Side-chain replacements in an antibody Fv directed at a YokE-like PH domain

The target was a YokE-like PH domain-containing protein from Bacillaceae: MEILANLPYIIITRSIENNIQFQREEEHEITLSSQQVCTSFDSFLLDEVLDISYRFFSKDMGFLYLHTTKGMHAYAVKTSPKPFIEKFKSIK

The starting Fv was: VH: QVQLVQSGAEVKKPGSSVKVSCKASGGSFKHDIYSWVRQAPGQGLEYLGEVFYHFGAANYNKKFKGRVTITADKSTSTAYMELSSLRSEDTAVYYCARESIGGSGGATGFEYWGQGTMVTVSS VL: DVVMTQSPLSLPVTLGQPASISCRSSQSAEDLNYDNELNWFQQRPGQSPRRLIYKASNRDSGVPDRFSGSGSGTDFTLKISRVEAEDVGVYYCMQDGQDPRTFGQGTKLEIK

Computed backbone of the complex, before any changes:
Amino acid sequence: MEILANLPYIIITRSIENNIQFQREEEHEITLSSQQVCTSFDSFLLDEVLDISYRFFSKDMGFLYLHTTKGMHAYAVKTSPKPFIEKFKSIK
Amino acid sequence: QVQLVQSGAEVKKPGSSVKVSCKASGGSFKHDIYSWVRQAPGQGLEYLGEVFYHFGAANYNKKFKGRVTITADKSTSTAYMELSSLRSEDTAVYYCARESIGGSGGATGFEYWGQGTMVTVSS
Amino acid sequence: DVVMTQSPLSLPVTLGQPASISCRSSQSAEDLNYDNELNWFQQRPGQSPRRLIYKASNRDSGVPDRFSGSGSGTDFTLKISRVEAEDVGVYYCMQDGQDPRTFGQGTKLEIK
């Protein structure tokens, strides 16, 4: 399996201890190969990914959307998704 | 089809707060971003902020940070905007807007708009 | 904040003729990670805004093909190839590439 592109994403977990809210970020990654798009928890065949799009949210965060035959999946990203999206579009 | 129905007009005194609701119906959505924009009488549009409740994330126009709170309730498909410490210059029509899920061209904001809620602040 | 400047602010047009609205940003509409996040909205009299164009040139579903958007960087244009009576209203550009999102002042389109 050859990795053609990757994109880090985060999962934000919030908890309350002693009436104080805590926030934790876990770093994960989306990878693209010629055959599939994989995340820490999901795997999609390339044909199942209909489109990849993004939305600006704040200066420090945006959202990448995988539009799949299994539905839309959203990922919080802190780095530019543009190279990943461009690579995906080049192999479709 | 997505429809956004907002709560009714409000008349408020300076220094008080207002909470406007925006209920979404129609369509099936995995994620929702609710955005709020206002328009003072005879004036243009001004962005207040938005919430993406799937991630529990909110982003506010810094001009209103500290006075505006935007929330959403998944169980009722309803977003809320609360503006505190009202002044006469906060008199405006307040609009909610929502982005589409699953359309070609990707997810982009402000695709669907509510009917607007007139908020009048007078002494 | 990014300042969006529309021109003209008032646009009387004869029915069936073309119309063109300019939108210039004080900084690139691109953020650090995203290009051409420029949207166009129409607000008919007494109605909520309606999005026409997103990402500078993409027409929303149900928007007539007489509407088109173009431009990049700091200069953007909305064109209507043949103005119809239903096109009366105020048109706004909005940048969605930097905090906070900001709108142009609006261009009021009227039929002569």
């Amino acid at each position: 399996m050859e990795i053609l592109a990757n994109l880090p994403y985060i999962i934000i977990t919030r908890s309350i201890e002693n009436n104080i809210q805590f926030q934790r970020e876990e770093e994960h990654e989306i990878t693209l190969s010629s055959q599939q798009v994989c995340t820490s928890f999901d795997s999609f065949l390339l044909d199942e990914v209909l489109d990849i799009s993004y939305r600006f949210f704040s200066k420090d965060m945006g959202f990448l959307y995988l539009h799949t035959t299994k539905g839309m999946h959203a990922y919080a990203v802190k780095t530019s998704p543009k190279p990943f999206i461009e690579k995906f579009k080049s192999i479709k | 089809q997505v429809q956004l129905v907002q709560s009714g007009a409000e008349v408020k005194k300076p220094g008080s707060s207002v909470k406007v609701s925006c209920k979404a119906s129609g369509g099936s959505f995995k994620h929702d971003i609710y955005s709020w924009v206002r328009q003072a009488p005879g004036q243009g549009l001004e962005y207040l902020g938005e919430v993406f409740y799937h991630f529990g994330a909110a982003n506010y126009n810094k001009k209103f940070k500290g006075r505006v709170t935007i929330t959403a309730d998944k169980s009722t498909s309803t977003a809320y905007m609360e503006l505190s410490s009202l002044r006469s210059e906060d008199t405006a029509v307040y609009y909610c807007a929502r982005e589409s899920i699953g359309g070609s061209g990707g997810a982009t904001g402000f695709e669907y708009w509510g009917q607007g809620t007139m908020v009048t602040v007078s002494s | 904040d990014v300042v969006m400047t529309q021109s003209p602010l008032s646009l009387p047009v004869t029915l069936g003729q073309p119309a063109s609205i300019s939108c210039r940003s004080s900084q690139s509409a691109e953020d650090l990670n995203y290009d051409n996040e420029l949207n166009w909205f129409q607000q008919r009299p007494g109605q909520s805004p309606r999005r026409l164009i997103y990402k500078a040139s993409n027409r929303d579903s149900g928007v007539p093909d007489r509407f088109s958007g173009s431009g990049s960087g700091t200069d953007f244009t909305l064109k209507i190839s043949r103005v119809e009576a239903e096109d009366v209203g105020v048109y706004y550009c909005m940048q969605d590439g930097q905090d906070p999102r900001t709108f142009g002042q609006g261009t009021k389109l009227e039929i002569k």

The site lay mainly on the target's β-strands, where Arg55 sat among Phe56, Phe57, Phe63, Tyr65 and Met72. Target residues carry no prefix, while H: and L: mark the antibody's heavy and light chains, each numbered sequentially. H:Glu50 and H:Glu99 formed salt bridges with Arg55, H:Phe52 and H:Phe55 rested against Phe63, and H:Asn59, L:Asp99 and L:Arg101 hydrogen-bonded to the target backbone.

All structures were computer models, and the binding effects were predicted from them rather than measured. Each mutant was built on and compared with the baseline, the best design so far.

H:Ala107Phe/L:Arg101Gly decreased predicted affinity. The alanine had packed against Tyr65, and the arginine had hydrogen-bonded to the backbone of Phe56 and Phe57. The mutant could not be placed reliably, so crowding by the new ring and loss of those bonds were only possible explanations.

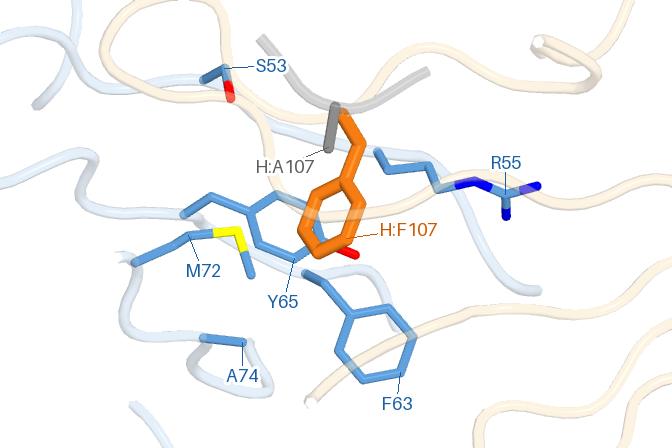
H:Ala107Phe is overlaid on the baseline pose near Arg55, Phe63 and Tyr65, with the old side chain gray, the new one orange and target residues blue. Only one of the repeated predictions is pictured each time, with dashes for its possible hydrogen bonds; only those that persist from model to model count as bonds in the text.

H:Ala57Ile/H:Gly103Pro was predicted to be neutral and was not kept. Isoleucine extended the alanine's contact with Phe57 to Ile12 and Met61, while proline, like glycine, only grazed His67. The added nonpolar contact may have been offset by H:Ala107 leaving Tyr65.

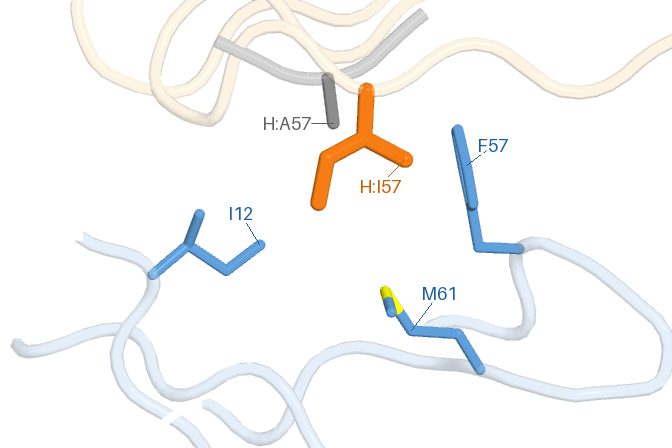
H:Ala57Ile is shown with Ile12, Phe57 and Met61.

Predicted binding was weaker for H:Ser35Asn/H:Gly103Leu. The original residues had only brushed Arg55 and His67, respectively. Larger side chains may have fitted poorly, but with no dependable model of the complex the cause remained open.

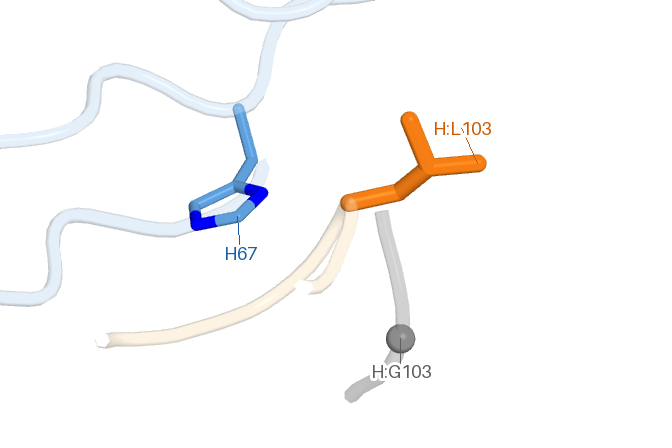
H:Gly103Leu is overlaid on the baseline pose beside His67.

L:Asp35Gln/L:Asp96Tyr left predicted affinity about the same and was set aside. Neither residue at L:35 held a steady target contact. L:Asp96 had scarcely reached Phe56, whereas tyrosine packed against Arg55 and hydrogen-bonded to it. The contact between H:Ala107 and Tyr65 was again lost, perhaps cancelling any benefit.

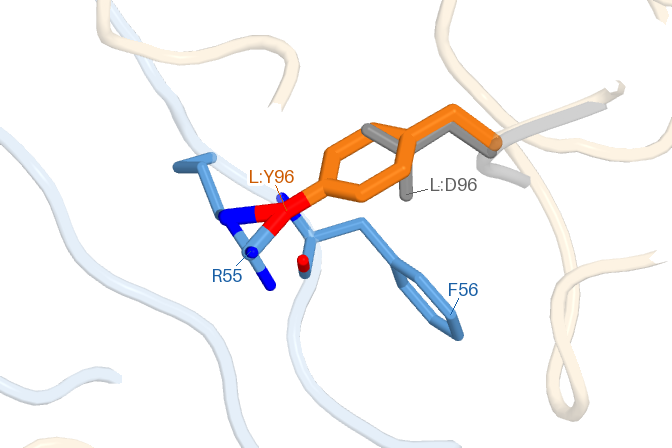
L:Asp96Tyr is shown with Arg55 and Phe56.

H:Ile33Val/H:Phe55Trp gave a large predicted loss. The isoleucine had lain against Arg55, and the phenylalanine against Phe63, Ala74, Tyr75 and Ala76. Although the mutant's placement was uncertain, such a response to conservative replacements suggested that at least one position demanded a close fit.

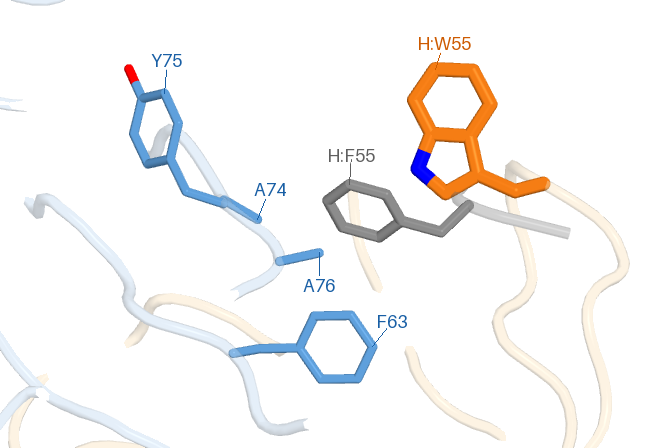
H:Phe55Trp is overlaid on the baseline pose among Phe63, Ala74, Tyr75 and Ala76.

H:Asn59Val/L:Arg101Val was expected to be a much weaker binder. Both original residues had hydrogen-bonded to the backbone of Phe57, and the arginine also to that of Phe56. No trustworthy arrangement emerged, but valine's side chain cannot form such bonds, a plausible reason for the loss.

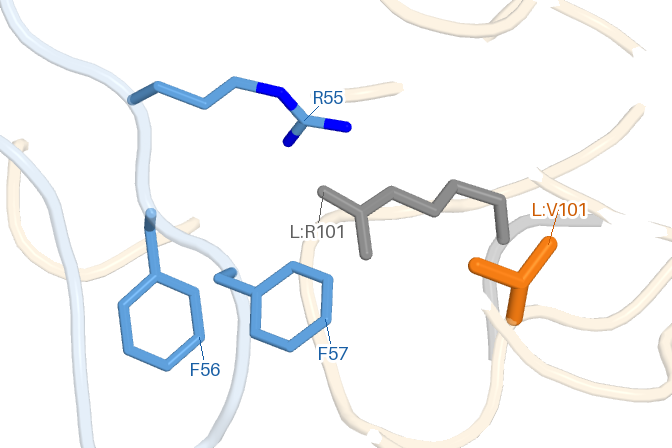
L:Arg101Val is shown with Arg55, Phe56 and Phe57.

H:Lys30Arg/L:Asn33Asp was predicted to be deleterious. Both positions had been peripheral, the lysine near Met72 and His73, the asparagine near Ser80, Pro81 and Lys82. These faint contacts did not explain the result, and the new ones could not be established.

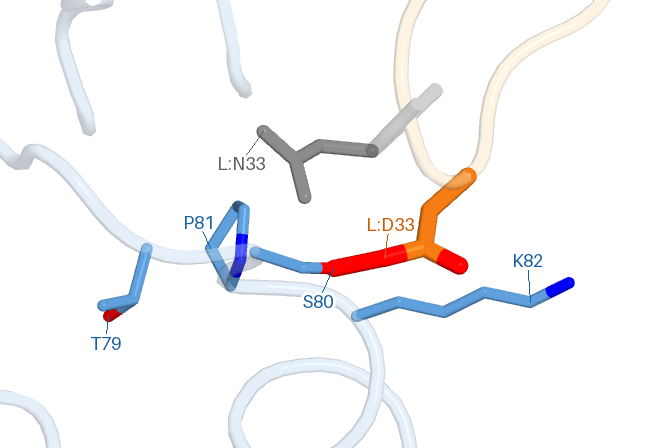
L:Asn33Asp is shown with Ser80, Pro81 and Lys82.

Predicted affinity decreased sharply with H:Ala58Leu/H:Asn59Tyr. The alanine had hardly touched Phe57, but the asparagine had bonded to its backbone and packed against it and Ser58. Tyrosine may have been too bulky for that role, although the complex was poorly defined and leucine could also have contributed.

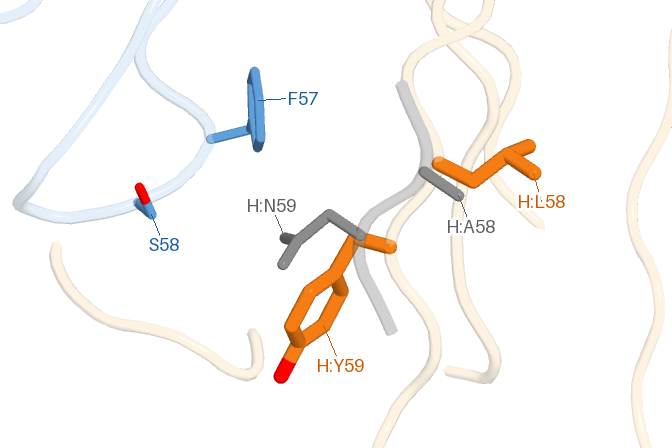
H:Ala58Leu and H:Asn59Tyr are shown with Phe57 and Ser58.

H:Phe52Arg/H:Asn59Asp produced a predicted loss. Arginine introduced a charge where a ring had met Phe63 and Tyr65, and aspartate lacked the hydrogen-bond donor of the asparagine side chain. Either might have been responsible, and the model was too uncertain to distinguish them.

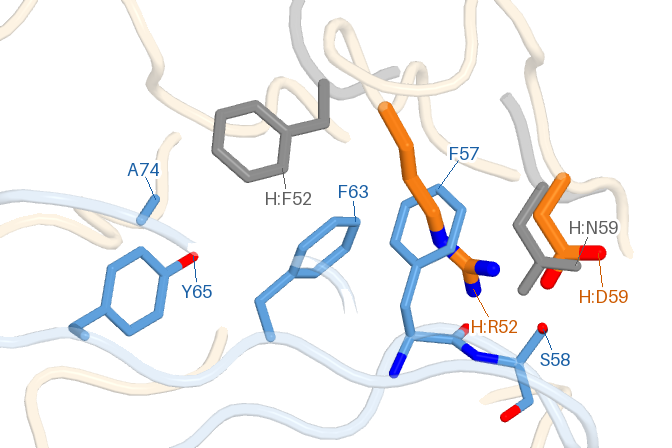
H:Phe52Arg and H:Asn59Asp are overlaid on the baseline pose near Phe57, Ser58, Phe63 and Tyr65.

With L:Asn33Tyr/L:Gly97Ser, predicted binding was essentially unchanged, so the starting design remained the baseline. A marginal contact between L:33 and Ser80 became a backbone hydrogen bond, L:97 still only skimmed Phe56, and H:Ile33 gained packing against Phe57. A bond at the rim competes with water, which may explain the lack of benefit.

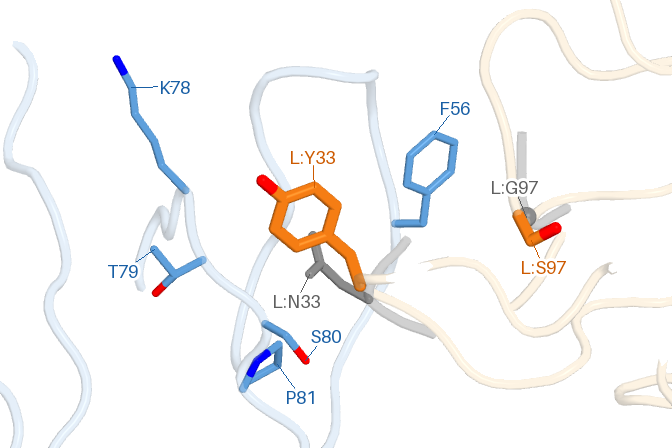
L:Asn33Tyr and L:Gly97Ser are shown with Phe56, Ser80 and Pro81.

H:Ala57Phe/L:Gly97Leu was expected to be a weaker binder. The alanine had contacted Phe57, and the glycine had just reached Phe56. The mutant's contacts were unresolved. Since isoleucine and serine, respectively, had been tolerated here, the rigid ring or the larger leucine may have exceeded the available space.

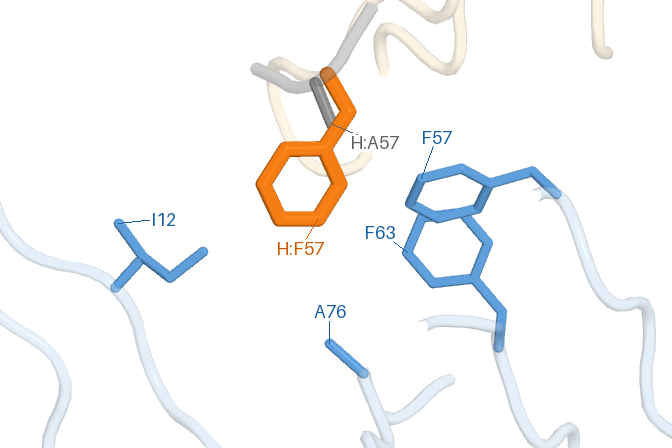
H:Ala57Phe is shown with Ile12, Phe57, Phe63 and Ala76.

H:His31Phe/L:Asp96Leu gave a large predicted gain and became the baseline. Histidine had packed against Met72, whereas phenylalanine covered Ala74 as well, plausibly a better match for this nonpolar patch. Leucine made only glancing contact with Phe56, as aspartate had, but removed a charge. Elsewhere, L:Asp31 and L:Asn33 gained packing against Tyr54, while L:Arg101 lost its packing against Phe56. Neither replacement was tested alone, so the credit could not be divided.

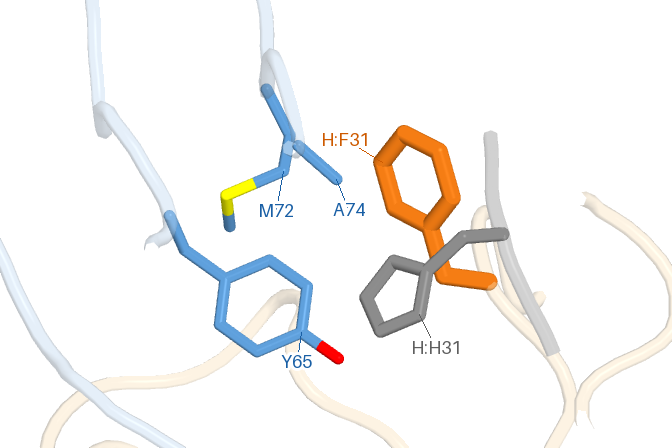
H:His31Phe is shown with Tyr65, Met72 and Ala74.

On the new baseline, H:Phe55Glu/L:Arg101Gly made predicted binding much weaker. Glutamate still touched Phe63 and gained a hydrogen bond to Tyr65, but gave up Ala74, Tyr75 and Ala76. Glycine lost the arginine's backbone bonding, and H:Gly56 lost a backbone hydrogen bond to Arg14. Removing a positive charge near Arg55 apparently could not compensate.

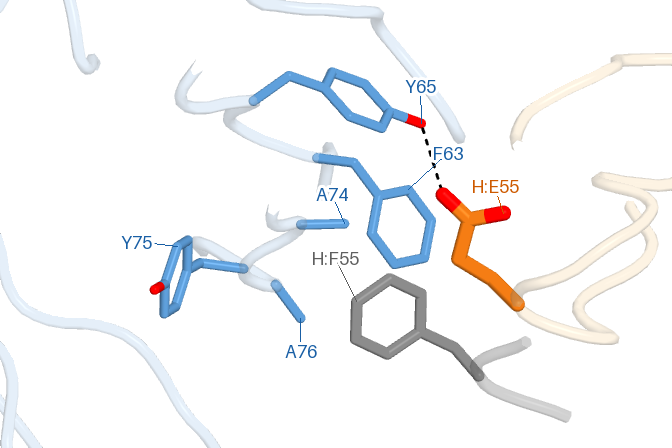
H:Phe55Glu is shown with Phe63, Tyr65, Ala74, Tyr75 and Ala76.

H:Phe52Leu/H:Asn59Pro was predicted to be strongly deleterious. Leucine kept the contact with Phe63 but not Tyr65, and proline forfeited the hydrogen bond to the Phe57 backbone. H:Glu50 also parted from Phe57, H:Phe55 from Ala76 and H:Gly56 from Arg14, suggesting that proline's constrained backbone may have disturbed the whole CDR-H2 loop.

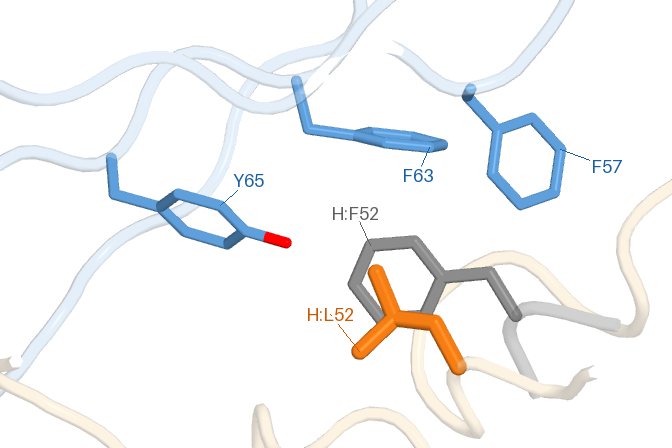
H:Phe52Leu is shown with Phe57, Phe63 and Tyr65.

H:Phe52Met/H:Gly103Pro increased predicted affinity, and both replacements were carried forward. Methionine, like leucine, retained Phe63 and released Tyr65, so the latter contact appeared dispensable. Proline lost glycine's slight touch on His67. The contacts did not explain the gain. Flexible methionine may have fitted better, or proline may have stiffened CDR-H3, although the same proline had earlier been part of a neutral mutant.

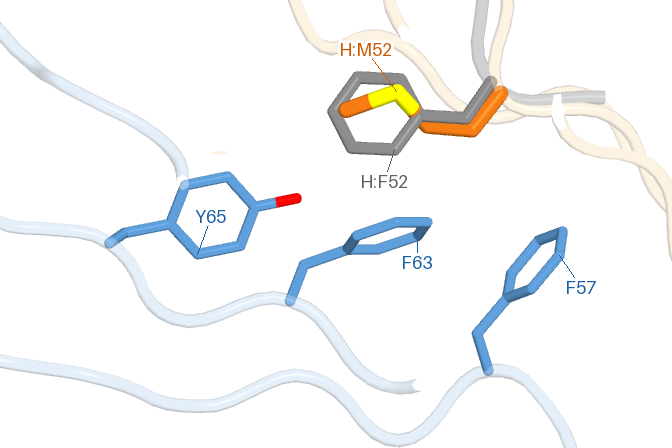
H:Phe52Met is shown with Phe57, Phe63 and Tyr65.

For H:Ala58Thr/L:Gly97Leu, the predicted loss was large. The two positions remained at the fringes of Phe57 and Phe56, respectively, but L:Asp31 lost Tyr54 and Phe56, and L:Leu32 lost a backbone hydrogen bond to Ser80. Leucine at L:97 may have displaced CDR-L1, which would fit the weaker predicted binding of both mutants containing it.

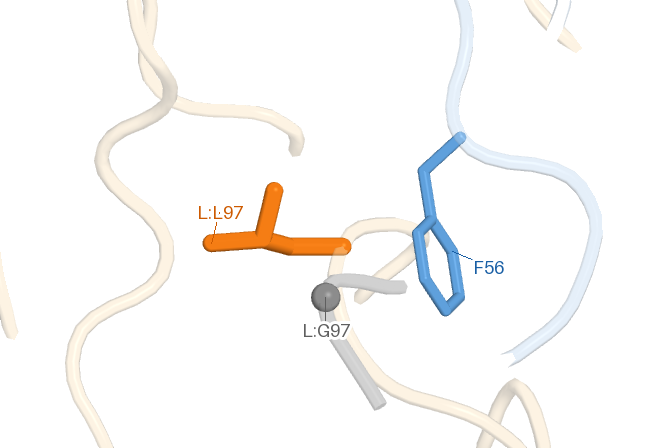
L:Gly97Leu is shown with Phe56.

The best design carried H:His31Phe/H:Phe52Met/H:Gly103Pro/L:Asp96Leu, had a confidently modelled interface, and was predicted to bind much more strongly than the starting Fv.

Its sequence was: VH: QVQLVQSGAEVKKPGSSVKVSCKASGGSFKFDIYSWVRQAPGQGLEYLGEVMYHFGAANYNKKFKGRVTITADKSTSTAYMELSSLRSEDTAVYYCARESIGPSGGATGFEYWGQGTMVTVSS VL: DVVMTQSPLSLPVTLGQPASISCRSSQSAEDLNYDNELNWFQQRPGQSPRRLIYKASNRDSGVPDRFSGSGSGTDFTLKISRVEAEDVGVYYCMQLGQDPRTFGQGTKLEIK

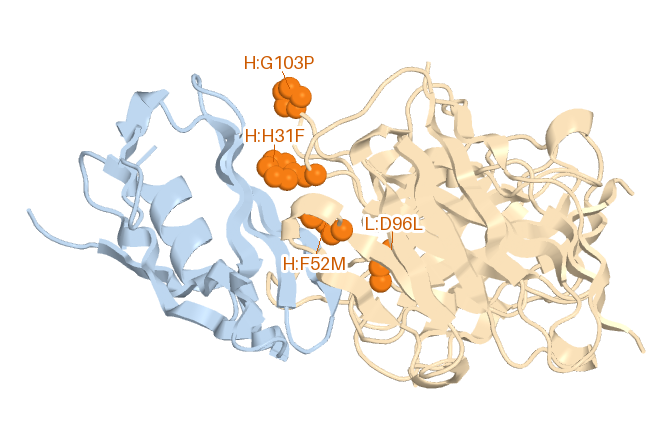
The final complex is shown with the target pale blue, the Fv pale orange and the replaced side chains as orange spheres.

Overall, the predictions favored nonpolar side chains over the target's strands: phenylalanine at H:31 against Tyr65, Met72 and Ala74, phenylalanine at H:55 against Phe63 and Ala74 to Ala76, methionine at H:52, and isoleucines at H:33 and H:101. Leucine at L:96 and proline at H:103 accompanied the gains with little direct contact. The favored polar groups were H:Asn59 and L:Arg101, which bonded to the backbone around Phe57. H:Glu50 and H:Glu99, paired with Arg55, and L:Asp99, bonded to the Lys59 backbone, were never varied. CDR-L1 completed the interface at Tyr54 and Ser80 to Lys82.

The predictions disfavored every mutant that replaced H:Phe55, H:Asn59 or L:Arg101, enlarged H:Ala58 or put leucine at L:97, although each such replacement had a partner. They favored preserving the backbone hydrogen bonds and close nonpolar fit over simply adding bulk or contacts.